# Reshaping a nanobody against a fungal peptidylprolyl isomerase

The starting design was a 122-residue nanobody, set with all three CDRs against a peptidylprolyl isomerase from Hypocreales.

Target sequence: MGVTKTTHTAGNGAQPSNGDTVTIEYTGYLKDPSKPNNKGDKFDSSVGRGDFVVKIGVGQVIKGWDEGVTKMKVGEKATLDISSDYGYGAKGFPGHIPPNSDLIFDVELKNVKK

Starting nanobody: QVQLQESGGGLVQAGGSLRLSCAKSGRSFIPSIMGWFRQAPGKEREFVAAIRLISDSTNYADSVKGRFTILRDKGMNTAYLQMNSLEPEDTAVYYCAARQILRLSNGGYEFWGQGTQVTVSS

The two are predicted to dock like this:
């Protein structure tokens, strides 16, 4: 359980430290093993809406992101496979994320500011 | 700052219809989801409907499926709740809510409107 990162494009830039501000392009799916690449319903995306900017490694996002993104380098494209306890847990989020949902995120780390 | 403003509430006879509107203003980040909740006297606030802004996919409480429809206007940052076949049990204050799901907050929707009263008479 936790987060598994699968790298599709290696990055060659900076790797974030805890507390750094990251710029991320992402698409998030509910994990569904019956679907191609385990990608069920898409529940959120930054594509076409502006990149997501946040401090990483400090609990401002779900735990799977704090642990997964801090292992990436600028320029990297990866998939994060996140168990529900590293996501939204047994409570989920009413009307959006069911209880005990595992998650799949495609992510690109575009920038890190120290 | 983000502000949510509901409108369209009122008194309606059982079997009737109302459309609630929720307008988002302000220049904060774009929410992942907008939704509607309601609270009847003496009861806890309950989920009614939500729409994902990326895909327009929707989810409904079982009590309103087939009667209520959540919609949105992509260009106006406005969500609507079309309520048909209203029953006295639908009487409540209806609240609009919004959230960017990736940001951790107090575990729920981040922004809330002031509420609009819907009263369904028999």
């Amino acid at each position: 359980m936790g987060v598994t990162k699968t790298t599709h494009t290696a990055g060659n830039g900076a790797q974030p430290s805890n507390g750094d501000t990251v710029t991320i392009e992402y698409t998030g799916y509910l994990k569904d093993p019956s679907k191609p690449n385990n990608k069920g319903d898409k529940f959120d995306s930054s594509v076409g809406r502006g990149d997501f900017v946040v401090k990483i490694g400090v609990g401002q996002v779900i735990k799977g992101w704090d642990e997964g993104v801090t292992k990436m380098k600028v320029g990297e494209k990866a998939t994060l496979d996140i168990s529900s306890d590293y996501g939204y847990g047994a409570k989920g989020f009413p009307g959006h994320i069911p209880p005990n949902s595992d998650l799949i995120f495609d992510v690109e780390l575009k920038n890190v500011k120290k | 700052q983000v502000q949510l403003q509901e409108s369209g509430g009122g008194l309606v006879q059982a079997g009737g219809s109302l459309r609630l509107s929720c307008a988002k203003s302000g220049r904060s980040f774009i929410p992942s989801i907008m939704g509607w909740f309601r609270q009847a006297p003496g009861k806890e606030r309950e989920f009614v409907a939500a729409i994902r802004l990326i895909s327009d996919s929707t989810n409904y409480a079982d009590s309103v499926k087939g009667r209520f429809t959540i919609l949105r206007d992509k260009g106006m940052n406005t969500a609507y709740l079309q309520m048909n076949s209203l029953e006295p049990e639908d009487t409540a204050v209806y609240y609009c809510a919004a959230r960017q799901i990736l940001r951790l907050s107090n575990g729920g929707y981040e922004f809330w409107g002031q509420g609009t009263q819907v009263t369904v008479s028999s």

CDR3 reached into a hydrophobic pocket lined by the target's Y26, F52, W65 and F105. CDR1 sat against target D44 and R49, while CDR2 lay over target K42 to S45 and the loop bearing H96. Numbering runs sequentially along each chain, without an antibody scheme.

Every structure and binding outcome here was computed, not measured. Each mutant was compared with the parent, meaning the best design up to that point, and all replacements were in the nanobody.

## I30→T

In CDR1, I30 rested against target R49. Threonine left predicted affinity about the same, and the parent stayed. The smaller, more polar side chain still reached R49, suggesting that this contact did not require isoleucine.

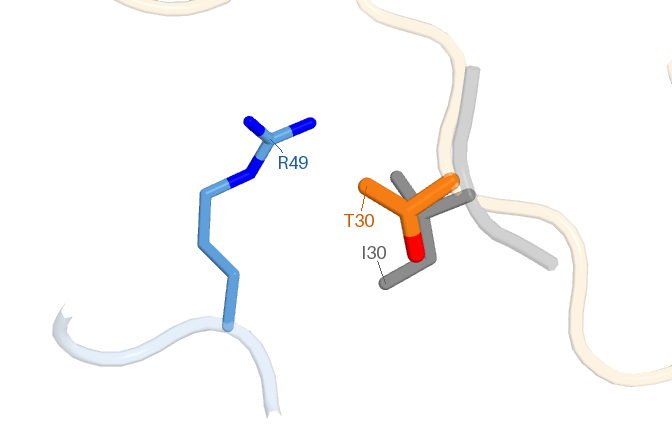
I30→T beside target R49, with the old side chain in gray, the new one in orange and the target in blue. Only one of the repeated predictions is pictured each time, with dashes for its possible hydrogen bonds; the description keeps to bonds found in a majority of the models.

## S32→D

S32, also in CDR1, hydrogen-bonded to target D44. With aspartate, predicted affinity decreased, and the mutant was dropped. It had no reliable pose to inspect, but repulsion between neighboring carboxylates is a plausible cause.

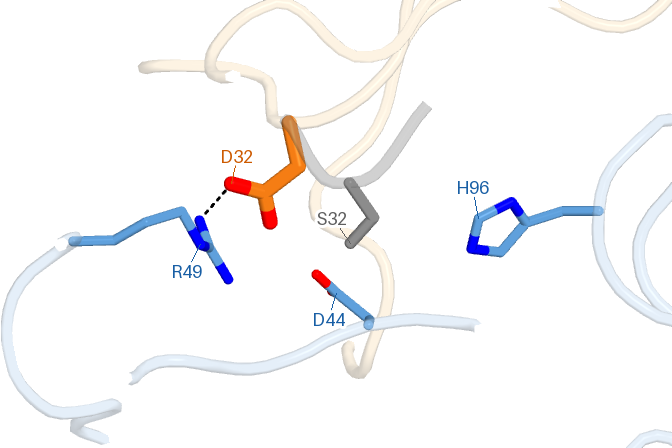
S32→D with target D44, R49 and H96.

## R52→P

R52 in CDR2 lay against target F43 and H96 and hydrogen-bonded to the H96 backbone. Proline made little difference to predicted affinity and was not kept. It touched only H96, so arginine's other interactions apparently brought little net benefit.

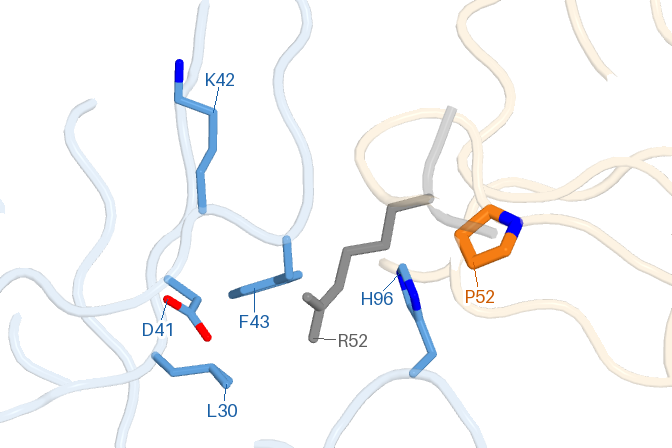
R52→P near target K42, F43 and H96.

## S32→H + I54→W + L104→S + Y109→F

Besides S32, the partner of target D44, this mutant altered I54, which covered target K42 to S45. In CDR3 it changed L104, which lay along target Q60 to I62, and Y109, which met target F93 and the P94 backbone. Predicted affinity decreased, and the parent stood. No dependable pose emerged, and crowding by the larger rings could not be separated from the loss of leucine's bulk or tyrosine's hydroxyl.

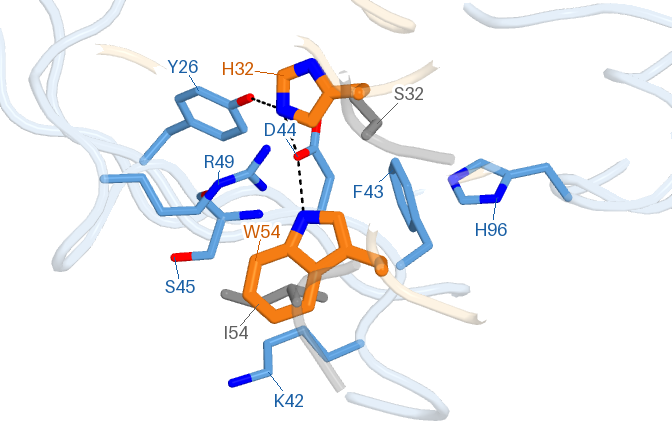
I54→W and S32→H with target K42 to S45, R49 and H96.

## S32→Y

Here a large aromatic replaced the serine bonded to target D44. Predicted affinity held roughly steady, so serine remained. Tyrosine leaned on D44 without the hydrogen bond, while binder I101 lost target Y88 and framework F37 gained target P94. The position could evidently accept bulk, perhaps through offsetting adjustments.

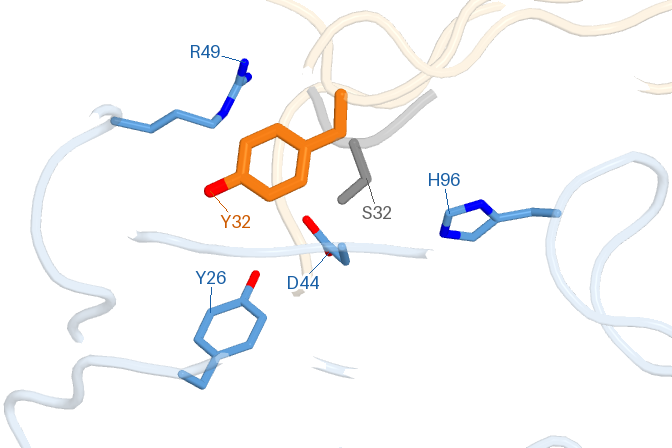
S32→Y among target Y26, D44, R49 and H96.

## Q100→V

Q100 in CDR3 packed against target F52. Valine increased predicted affinity, and this mutant became the parent. The valine itself only grazed target R49, but neighboring I101 now reached F52 and the CDR1 contacts with R49 rearranged. The benefit may have come from a shorter side chain letting the loop settle differently.

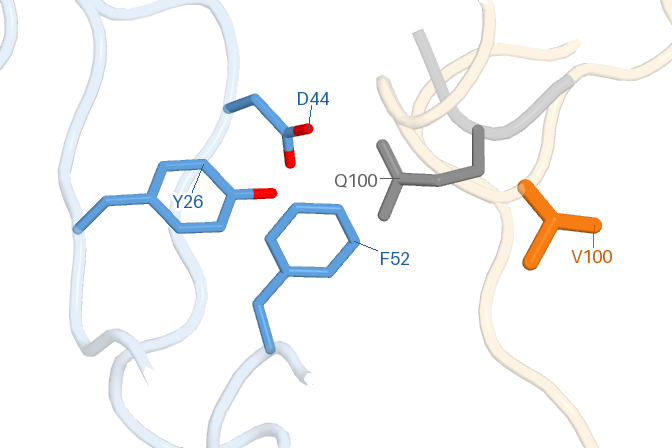
Q100→V with target Y26, D44 and F52.

## I30→Y + S32→G + L102→I + G108→S

In this parent, I30 bonded to target R49 through its backbone and S32 to target D44. In CDR3, L102 contacted target Y88 and F105, and G108 brushed target F93. The combination decreased predicted affinity and was discarded. Its placement was too uncertain to interpret, though a β-branched isoleucine might fit the pocket less well than leucine.

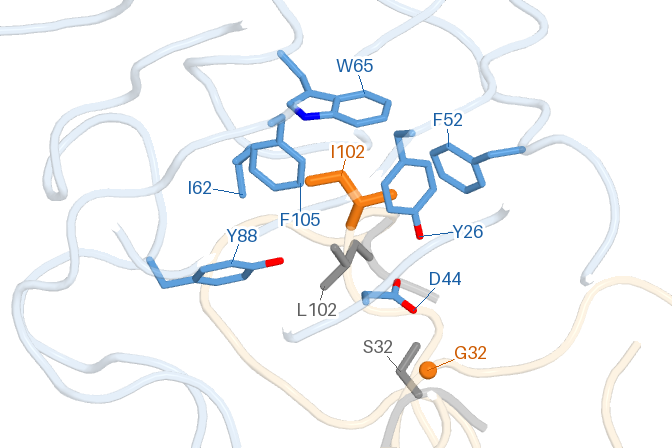
L102→I and S32→G with target residues including D44, W65, Y88 and F105.

## R52→M

R52 still lay on target F43 and H96, now hydrogen-bonding to both the backbone and side chain of H96. Methionine produced a large increase in predicted affinity and was carried forward. It kept both packing contacts without the hydrogen bonds, and the pose shifted, bringing binder I30 against target R49 and G50. Proline had also removed the charge, without benefit, so the likely advantage was an uncharged, flexible chain long enough to cover F43.

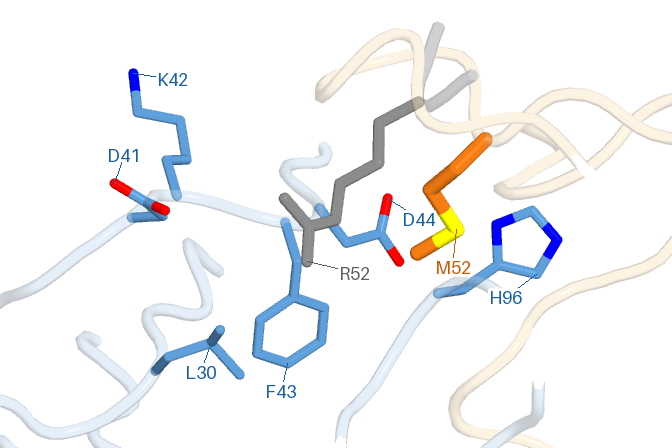
R52→M beside target F43, D44 and H96.

## L102→H

L102 now sat among target Y26, F52, I62, W65 and F105, with a backbone hydrogen bond to I62. Predicted affinity decreased sharply with histidine, and leucine was retained. Histidine preserved that bond and added a backbone bond to target Y88, but no longer packed against I62 or F105. A flat, polar ring probably suited this greasy pocket poorly.

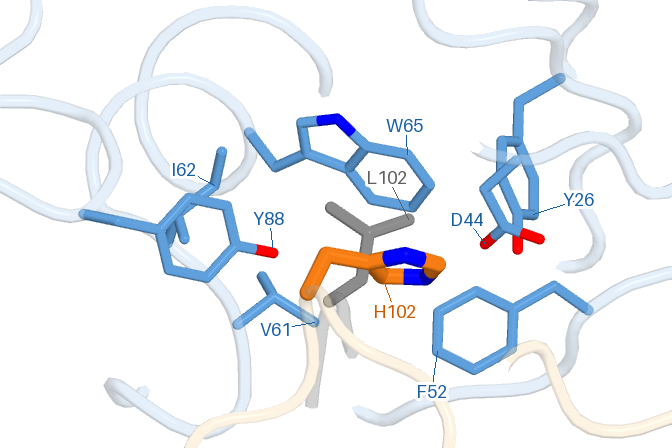
L102→H among target Y26, F52, I62, W65 and Y88.

## S32→R

This replacement put a positive charge where serine bonded to target D44. A steep decrease in predicted affinity ruled it out. A salt bridge might have been expected, but no credible pose formed. Since tyrosine had been tolerated and aspartate had not, charge of either sign may be awkward between target D44 and R49.

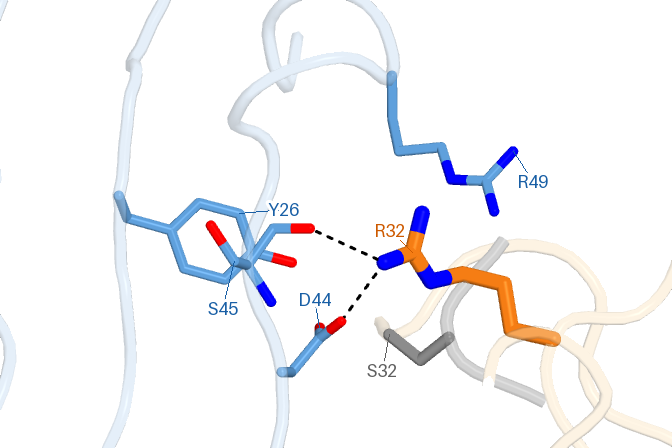
S32→R with target Y26, D44, S45 and R49.

## I30→W + P31→V + I54→Q + L102→K

I30 touched target R49 and G50, the P31 backbone bonded to R49, I54 covered target K42 to S45, and L102 occupied the pocket. Predicted affinity decreased greatly, leaving the parent in place. The mutant could not be positioned with confidence. Burying lysine among aromatics would be costly, although the other replacements may have contributed.

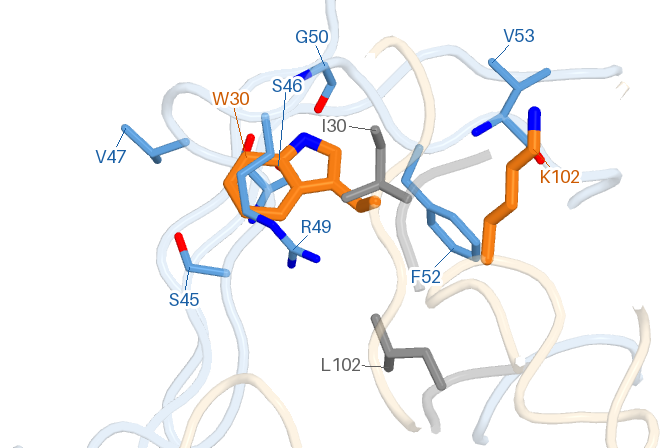
L102→K and I30→W, with the mutant laid onto the parent's pose, and target residues including S46, R49, G50 and F52.

## V100→N + R103→I + L104→V + S105→R

Along CDR3, V100 by now touched target F52, R103 bonded to the backbone of target V53, and L104 lay along target Q60 to I62. S105 had no steady partner. Together the replacements increased predicted affinity, giving a new parent.

N100 hydrogen-bonded to target Y26 and, like I103, packed against F52. V104 kept the backbone bond to Q60 and the packing on V61 and I62. R105 lay against Q60 and bonded to the target backbone at V58 and Q60. Hydrophobic cover for F52 and added polar anchors probably helped, but no replacement was tested separately.

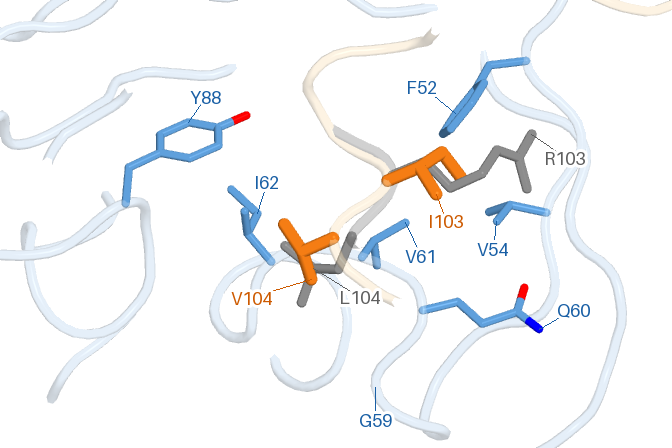
L104→V and R103→I with target F52 and G59 to I62.

## I54→V

I54 in CDR2 spanned target K42 to S45. Predicted affinity was essentially unchanged with valine, and the parent was kept. Only the S45 contact disappeared, suggesting that a smaller branched side chain covered most of what mattered.

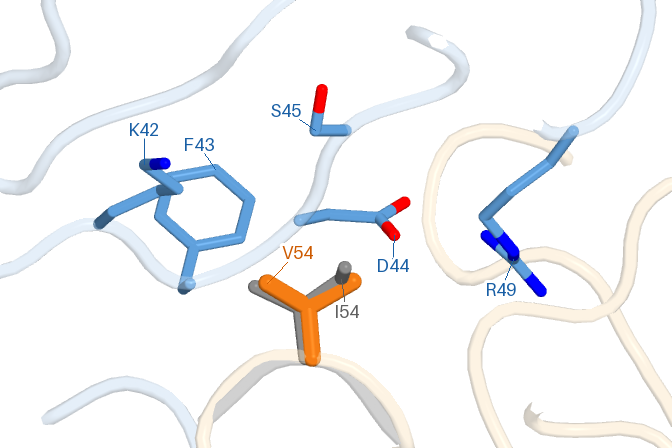
I54→V along target K42 to S45 and R49.

## I101→Y

I101 in CDR3 nestled among target F43, Y88, F93 and I97, with its backbone bonded to Y88. Tyrosine decreased predicted affinity severely and was rejected. It lay instead against target Y26, R49 and F52, and binder S57 and R105 lost their bonds to target H96 and V58, respectively. The ring was probably too large for isoleucine's niche.

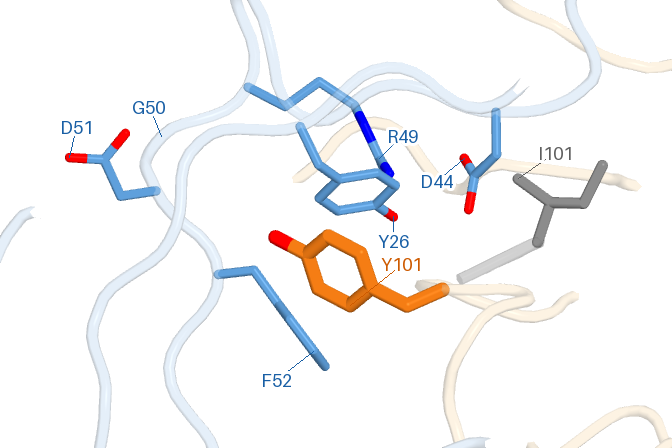
I101→Y, with the parent laid onto the mutant's pose, near target Y26, R49 and F52.

## S32→N + I54→T + L102→W + R105→G

These replacements affected S32 at target D44, I54 over target K42 to S45, L102 in the pocket, and R105 at target V58 and Q60. The result was a large decrease in predicted affinity, and none was kept. Tryptophan reached more of the pocket, including target F43, Y88 and I97, and all the new side chains bonded to D44, glycine having none. However, G105 gave up arginine's anchors and binder M52 left target H96. The extra pocket contacts apparently could not offset such losses, though no single cause was isolated.

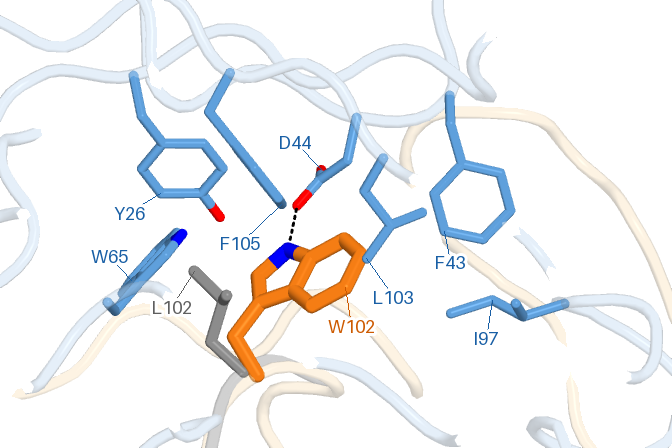
L102→W among target Y26, F43, D44, W65, I97 and F105.

## P31→A

P31 in CDR1 hydrogen-bonded to target R49 through its backbone. Alanine had no appreciable effect on predicted affinity, so the parent remained. The bond survived, as one would expect of an interaction that does not use the side chain.

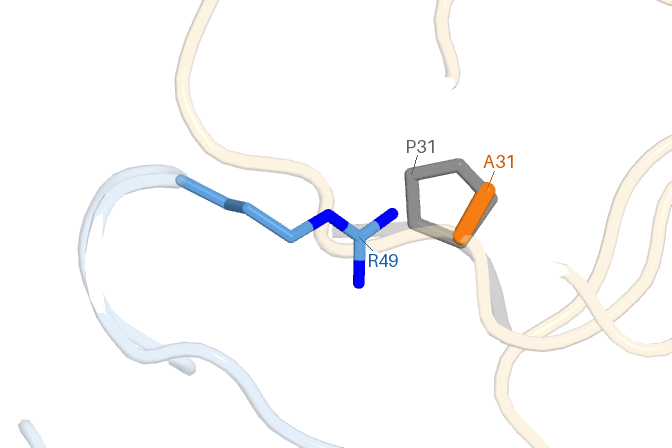
P31→A beside target R49.

## S28→G + I30→L + P31→A + I54→V

S28 in CDR1 had no stable target contact, while I30 touched target S46, R49 and G50. P31 bonded to R49, and I54 covered target K42 to S45. Predicted affinity increased, and this mutant took over as parent.

L30 reached target Y26 and F52 while keeping S46 and R49. Binder V54 added R49, A31 kept its backbone bond, G28 stayed clear, and S32 lost its bond to target D44. Because the replacements at 31 and 54 had each been neutral alone, leucine's reach is an attractive explanation, but glycine's flexibility or a combined effect could also account for the gain.

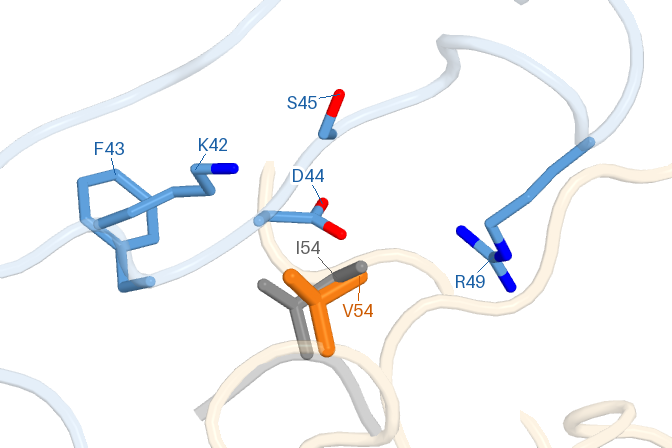
I54→V in the combined mutant, with target K42 to S45 and R49.

## L30→H + R99→V + I101→V + R105→T

L30 lay against target Y26, S46, R49 and F52. In CDR3, R99 touched target F93, I101 met target Y88, F93 and I97, and R105 held target V58 and Q60. Predicted affinity decreased substantially, and the parent was retained. H30 left the aromatics to bond with the target backbone at R49 and G50. V99 scarcely reached F93, V101 traded I97 for F43, and T105 had no lasting contact. These losses probably added up, though their shares are unknown.

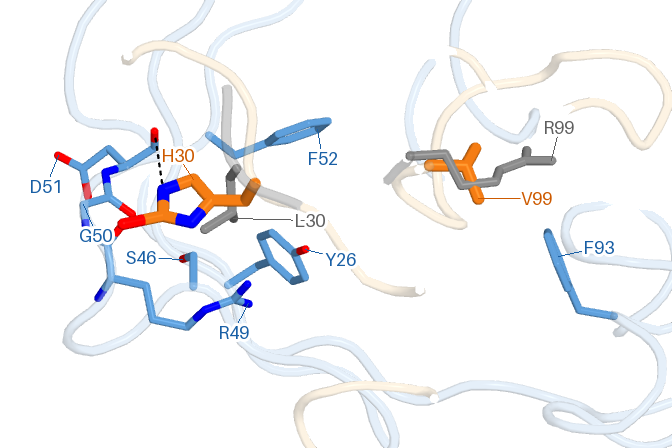
L30→H and R99→V with target Y26, R49, G50, F52 and F93.

## The resulting design

The best design overall was the S28→G + I30→L + P31→A + I54→V mutant, which had inherited M52, N100, I103, V104 and R105. Its predicted affinity was far higher than at the start, and its interface was modelled with confidence.

Final nanobody: QVQLQESGGGLVQAGGSLRLSCAKSGRGFLASIMGWFRQAPGKEREFVAAIMLVSDSTNYADSVKGRFTILRDKGMNTAYLQMNSLEPEDTAVYYCAARNILIVRNGGYEFWGQGTQVTVSS

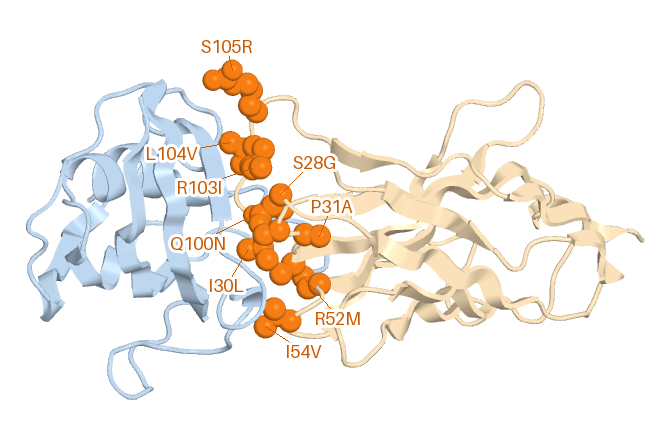
The whole final complex, with the target in pale blue, the nanobody in pale orange and the side chains that differ from the start as orange spheres.

## What this target wants from a binder

The predictions favor a hydrophobic core in CDR3, with leucine at binder position 102 in the pocket of target Y26, F52, I62, W65 and F105, and isoleucine at 101 against target Y88, F93 and I97. At 52 they favor methionine, long and uncharged, over target F43 and H96.

Other preferences emerged only in combination: asparagine at 100 for target Y26, aliphatic side chains at 30 and 103 for target F52, and valine at 104 with arginine at 105 along the target's V58 to I62 loop. Position 31 accepted proline or alanine, and 54 accepted isoleucine or valine.

The predictions argue against charge at 32, tyrosine at 101 and histidine at 102. Every mutant that replaced L102 or R105 fared worse, although most carried other replacements too.